# Designing a minibinder for a Flavobacterium T9SS sorting domain

The target is a T9SS type A sorting domain-containing protein from Flavobacterium.

Target sequence: HPEYVGIIWNSFLSNDSFELENTISIYPNPTINNEVYVSTATELKSIVLYNINGQIIQEIKNPSKVNDVYKVSDLPKGFYLMQLATENASTTKKIIVN

Starting binder: SESKYSMKEVDEMMDYVFEVALGKGKVSKEEYKEMYDKAAERYKNYKGDNKDLVKMLLESLKKIINQ

Modelled complex:
């Protein structure tokens, strides 16, 4: 039944991770100067970038932000997954560096 | 013209590529091969700003499939 499929779907997703995802803006994407900005009021515990082969290319523990913006620099050209985590939640965003 | 790949299509292609690369999701390597074949056919006629991104993504997908 469609109604309880919707209920199961919503309970399948973590509320904390869903709320985290909604607080985050990433720009510019695609990048301009091999760097990307992560704008959020949320305090992140880590930022991890994975390349297309699943390798970690950058891991930033306890990153610093200025005016609610984290800066991620020195990104080689390619496609990445950026994992953004707090103490109790995480979300993943797609990054294009051209 | 009308043959451009949109950024939405690039984003969807990235979803498939990363799902295989991370060993998650429901996409088989045969499905990625099919996606590669369709994208390569579209690339033959593609003009516009996203050509380089599509080329990079096709090369990435080909590497994953051949691993």
């Amino acid at each position: 039944h469609p109604e309880y499929v919707g209920i199961i779907w919503n309970s399948f997703l973590s509320n904390d991770s869903f709320e985290l995802e909604n607080t985050i803006s990433i720009y510019p994407n695609p990048t301009i100067n091999n760097e990307v900005y992560v704008s959020t009021a949320t305090e992140l515990k880590s930022i991890v970038l994975y390349n297309i082969n699943g390798q970690i290319i950058q891991e930033i523990k306890n990153p610093s932000k200025v005016n609610d913006v984290y800066k991620v620099s020195d990104l080689p050209k390619g496609f990445y997954l950026m994992q953004l985590a707090t103490e109790n939640a995480s979300t993943t965003k797609k990054i294009i560096v051209n | 013209s009308e043959s451009k790949y949109s950024m939405k299509e690039v984003d969807e292609m990235m979803d498939y590529v990363f799902e295989v690369a991370l060993g998650k999701g429901k996409v088989s390597k045969e499905e990625y091969k099919e996606m590669y074949d369709k994208a390569a056919e579209r690339y033959k006629n593609y003009k516009g700003d996203n050509k380089d991104l599509v080329k990079m993504l096709l090369e990435s997908l080909k590497k994953i499939i051949n691993q």

All structures here are modeled, and every statement about binding is a prediction rather than a measurement.

## Helices 1 and 3 opposite target F79 and K94

Q: What does M14Q/L53K, with one change in each of binder helices 1 and 3, do to the starting design?

A: It is predicted to weaken binding, so the start remains the baseline. M14 lies against target F79, K94 and I96, and L53 against target I96 and N98. The variant cannot be placed reliably, perhaps because polar groups suit this largely oily patch poorly.

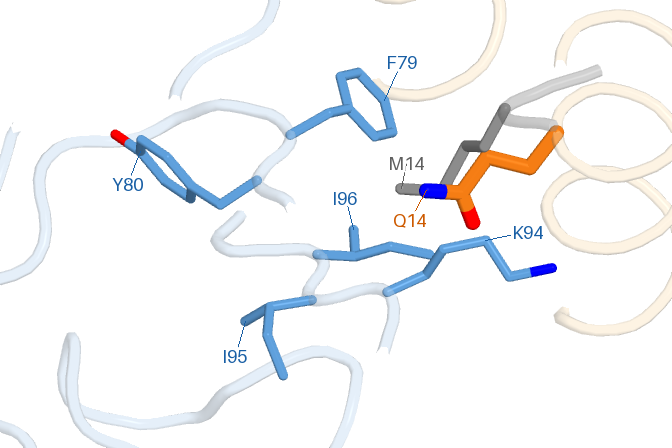
M14Q is overlaid on the earlier pose near target F79, K94 and I96, with the old side chain gray, the new one orange and target residues blue. Here and below, any dashes link polar atoms that lie close in one sampled model; a bond that most other predictions lack is treated as absent in the text.

Q: How does D11R/A21K, in helix 1, compare?

A: Predicted affinity is higher, making this the new baseline. R11 trades aspartate's salt bridge to target K94 for contact with target I96, while K21 grazes target I52 and N53. The pose shifts: binder V10 meets target F79, binder D52 pairs with target K77, and binder F18 gains target K94 but loses N51. Neither change can be credited alone.

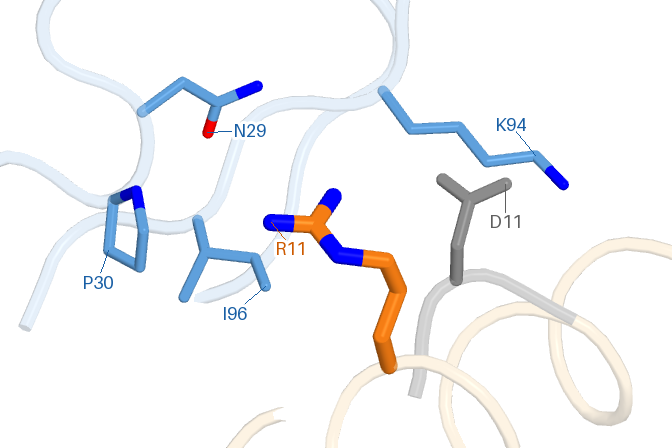
D11R is shown with target N29, P30, K94 and I96.

Q: What happens with E19D, also in helix 1?

A: The predicted effect is positive, and D19 is kept. E19 has no lasting contact, whereas D19 forms a salt bridge with target K94. The charge is the same, so the shorter side chain probably positions it better.

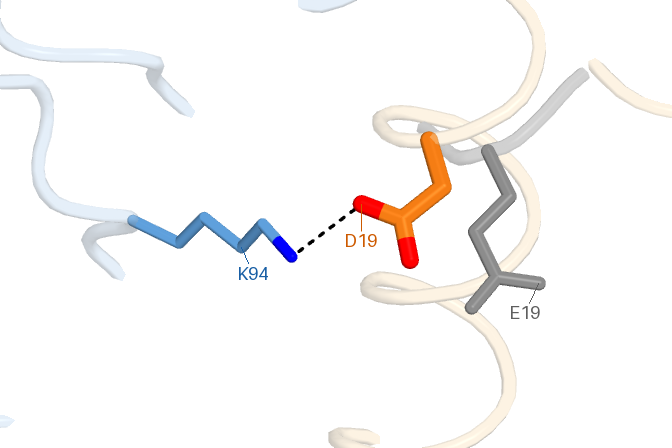
E19D is shown with target K94.

Q: What about V10I/G25V/L57G, spanning helix 1, a loop and helix 3?

A: It is computed to be strongly unfavorable and is dropped. Binder V10 and L57 both touch target F79, while G25 has no regular partner. No reliable complex emerges. Glycine removes a hydrophobic side chain and tends to destabilize helices, making L57G a plausible but unproven cause.

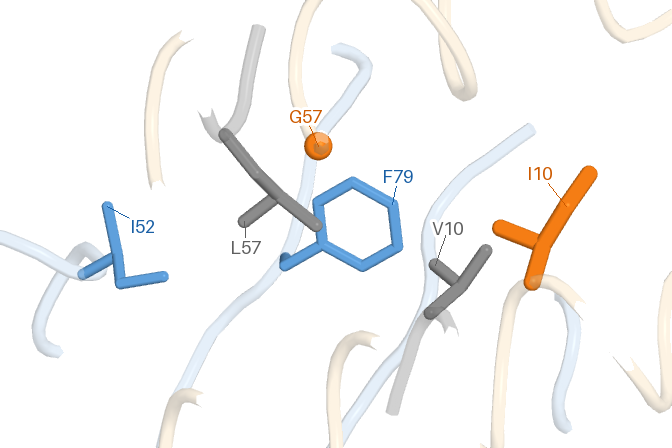
V10I and L57G are shown with target I52 and F79.

Q: How does M14W/L53Y/K63N, in helices 1 and 3, fare?

A: Predicted affinity is far lower, and the baseline stands. Binder M14 and L53 both contact target F79, and K63 just reaches target N53. The variant has no dependable pose; large, rigid rings may not fit where methionine and leucine do.

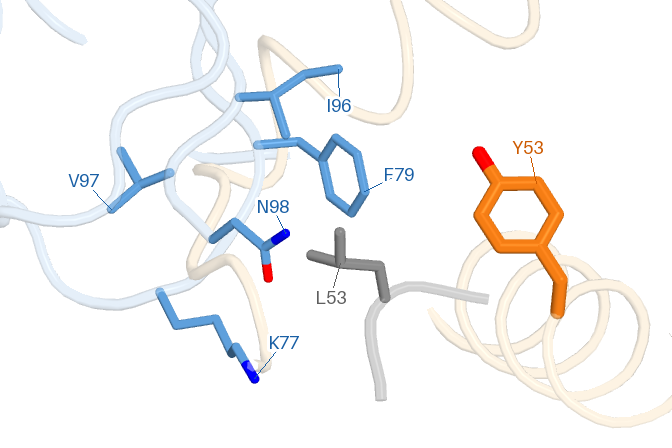
L53Y is overlaid on the earlier pose near target K77, F79, I96 and N98.

## Helix 1 from target P30 to L81

Q: What is the effect of M7V/F18Y, both in helix 1?

A: The pair is predicted to weaken binding and is discarded. M7 contacts target P30 and I96, and F18 nestles among target I52, F79, Y80, L81 and K94. The variant docks differently, with V7 disengaged and Y18 hydrogen-bonded to target N10. Valine may lack reach, and tyrosine's hydroxyl may not suit the original site.

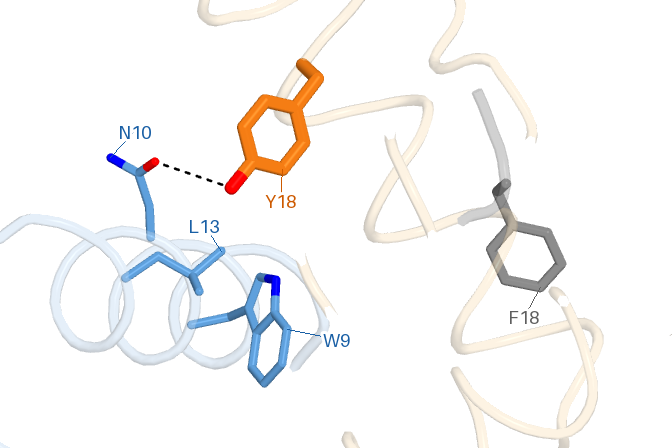
F18Y is shown near target W9, N10 and L13, with the old binder overlaid on the new pose.

Q: What follows from R11Y/M14Y, one helical turn apart?

A: The predicted effect is strongly negative, so neither is kept. In the baseline, R11 hydrogen-bonds to the backbone of target N29 and shares target I96 with M14. The variant's placement is uncertain, and the paired rings may crowd this surface.

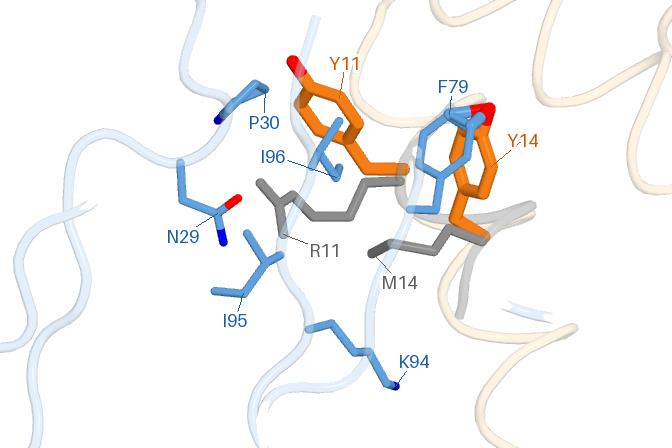
R11Y and M14Y are shown with target N29, P30, F79, K94 and I96.

Q: How does F18L/L57A, in helices 1 and 3, perform?

A: It is predicted to weaken binding greatly and is set aside. Binder F18 and L57 both rest against target F79, and no trustworthy pose remains once they shrink. Staying hydrophobic is apparently insufficient at one or both positions.

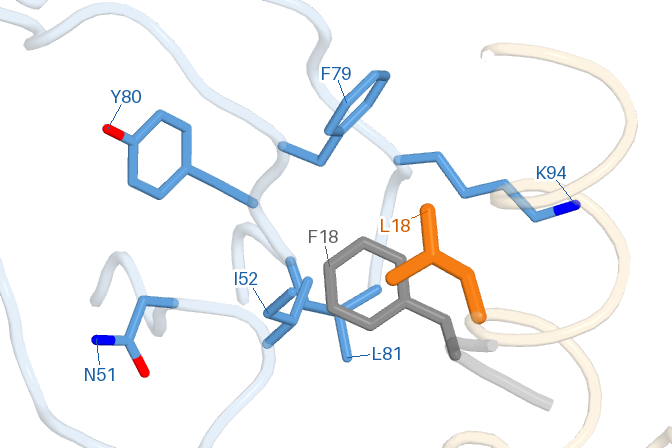
F18L is shown with target N51, I52, F79, Y80, L81 and K94.

## Helix 3 and the surrounding binder surface

Q: What does V10L/S60A, in helices 1 and 3, do?

A: It is computed to be favorable and becomes the baseline. L10 touches target F79 only lightly, and A60 keeps serine's contact with target I52. Binder F18 regains target N51 and binder K63 hydrogen-bonds to target N53, while binder K21 leaves target I52. Both new residues favor helices, and alanine may better match the nonpolar I52.

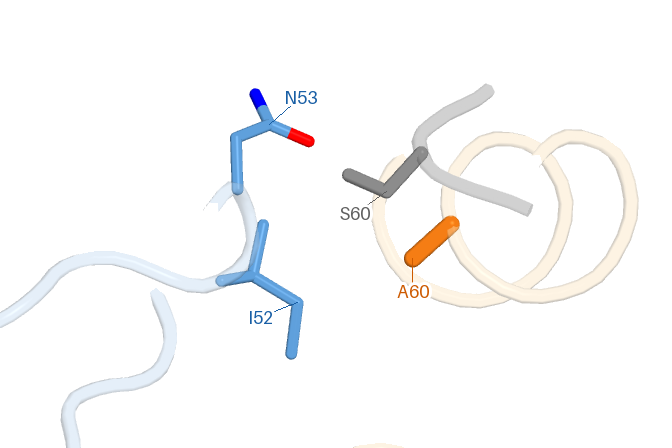
S60A is shown with target I52 and N53.

Q: And K8D/V20H/M56Q, in the same helices?

A: Predicted affinity is higher, and all three changes carry forward. Binder positions 8 and 20 stay out of regular contact. M56 leans on target F79, whereas Q56 brushes target I52, K77, G78 and F79. These faint contacts do not clearly explain the gain.

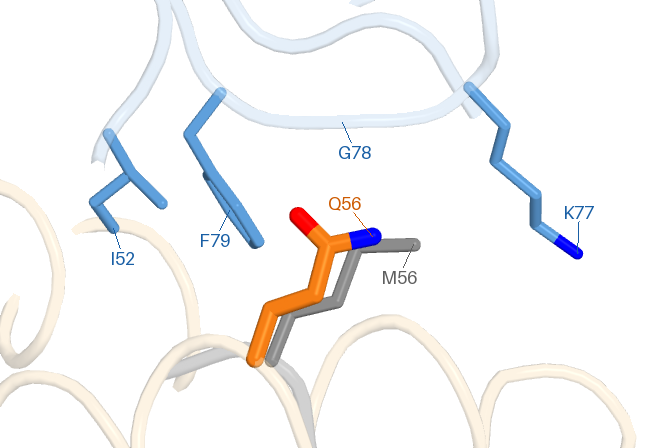
M56Q is shown with target I52, K77, G78 and F79.

Q: What comes of E31D, in binder helix 2?

A: Predicted affinity is essentially unchanged, so the baseline keeps E31. Neither residue engages the target, and the charge is preserved.

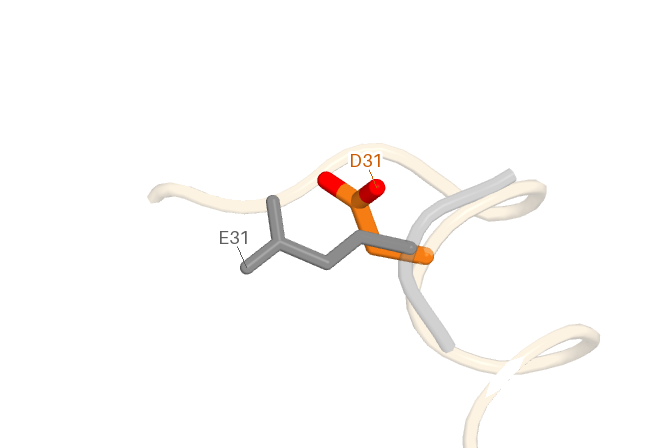
E31D is shown, with no target residue close enough to draw.

Q: How does R11Y/K21Q/Q56N, in helices 1 and 3, compare?

A: It is computed to be highly unfavorable and is not kept. Y11 still touches target I96 and hydrogen-bonds to target N29. K21 contacts target Y4 in this baseline; Q21 instead bonds to the backbone of target I52 and touches N53. Binder D15 gains contact with target K94, but the shorter N56 disengages and binder M7 loses target N98. These losses may contribute, though they hardly explain so large a drop.

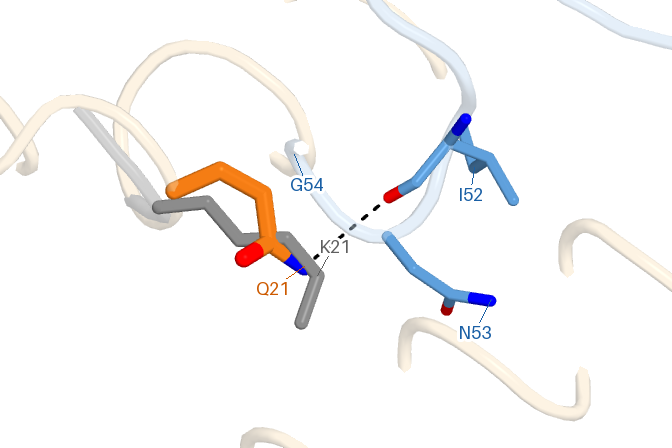
K21Q is shown near target I52, N53 and G54, with the old binder overlaid on the new pose.

## The binder's N-terminal region and the face toward target F79

Q: What results from L10I/R11P/L57S, in helices 1 and 3?

A: Predicted affinity falls sharply, leaving the baseline in place. The variant cannot be docked with confidence. Proline cannot make R11's hydrogen bond to target N29 and may distort the helix, while serine replaces L57's hydrophobic cover for target F79. The β-branched I10, also beside F79, could contribute too.

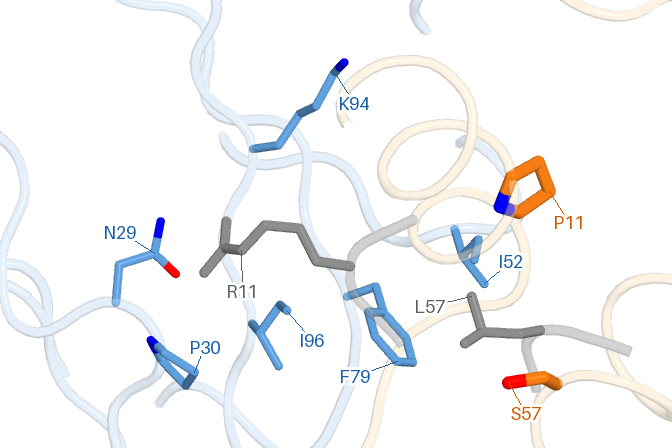
L57S and R11P are overlaid on the earlier pose near target N29, P30, I52, F79, K94 and I96.

Q: What about Y5F/S6T/E12T, in the N-terminal loop and helix 1?

A: It is predicted to strengthen binding and becomes the baseline. None of these positions holds a contact before or after, but binder L10 settles more firmly against target F79. The benefit may be indirect.

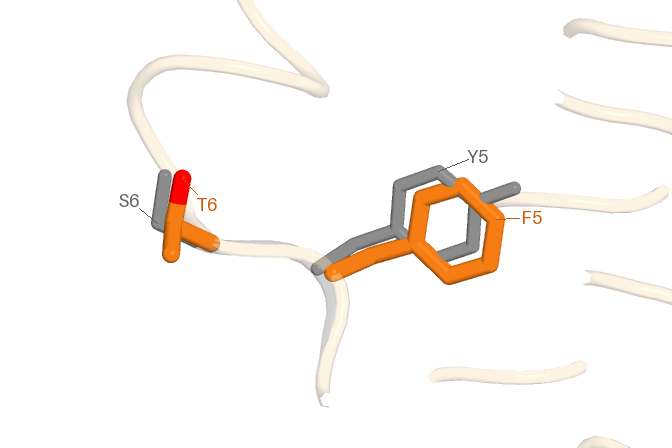
Y5F and S6T are shown, with no target residue close enough to draw.

Q: How does F18Y/D19Y/A60W, in helices 1 and 3, turn out?

A: The predicted effect is strongly negative, and the changes are rejected. No credible pose is found. Y18 adds a hydroxyl where phenylalanine meets target F79 and L81, Y19 cannot form a salt bridge with target K94, and W60 adds bulk beside target I52. Any could be responsible.

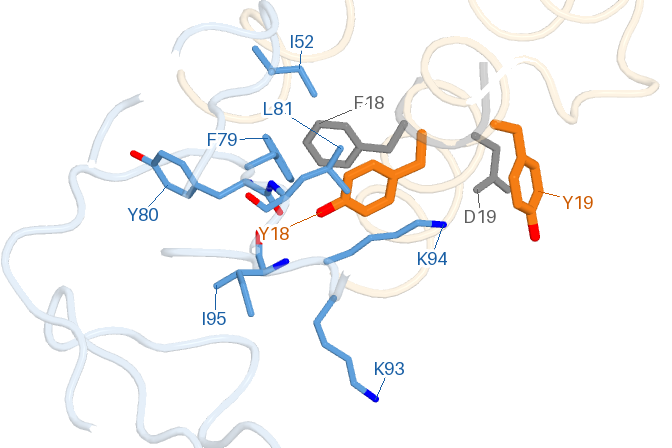
F18Y and D19Y are overlaid on the earlier pose near target I52, F79, Y80, L81 and K94.

Q: What does M7R/Q56E, in helices 1 and 3, do?

A: Predicted affinity is lower, so the baseline holds. R7 keeps methionine's contact with target P30 but loses I96 and N98, and binder L10 leaves target F79. In this baseline, Q56 hydrogen-bonds to the backbone of target K77; E56 touches target I52 and F79 instead, perhaps because glutamate lacks glutamine's hydrogen-bond donor.

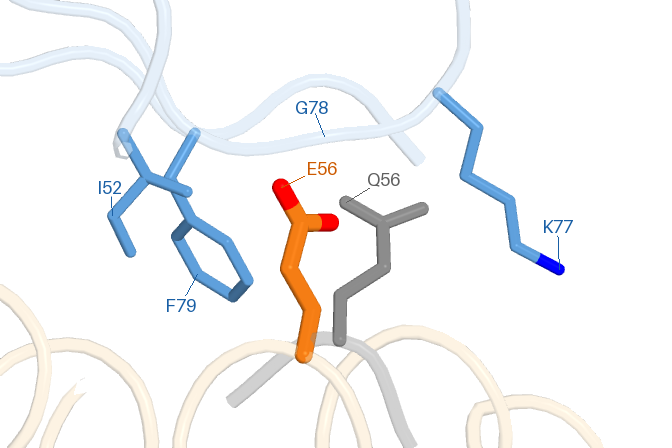
Q56E is shown with target I52, K77, G78 and F79.

## What this target wants from a binder

The best design is the Y5F/S6T/E12T variant, which also carries D11R/A21K, E19D, V10L/S60A and K8D/V20H/M56Q. Its modeled interface is confident, and its predicted affinity is far higher than the start's.

Final binder: SESKFTMDELRTMMDYVFDHKLGKGKVSKEEYKEMYDKAAERYKNYKGDNKDLVKQLLEALKKIINQ

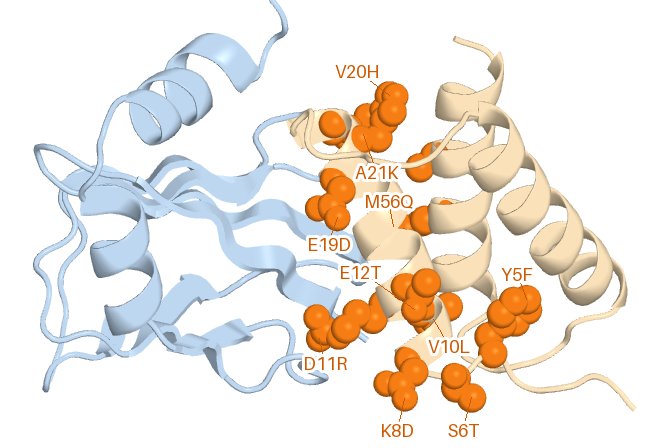
The final complex shows the target in pale blue, the binder in pale orange and side chains differing from the start as orange spheres.

The predictions favor a hydrophobic center around target F79, built from binder L10, M14, F18, L53 and L57. Binder M7 and R11 extend it over target I96, while V17 and L22 cover target I52 and L81.

Around that center, they favor aspartates at binder positions 15 and 19 facing target K94, glutamine at 56 for the backbone of target K77, and lysines at 21 and 63 near target N53. A small alanine appears to suit position 60.

They disfavor variants with polar or aromatic replacements at binder positions 14 and 53, small residues at 57, leucine or tyrosine at 18, valine or arginine at 7, or tyrosine or proline at 11. Only E19D and E31D are tested alone, so preferences at other positions are inferred from combined changes.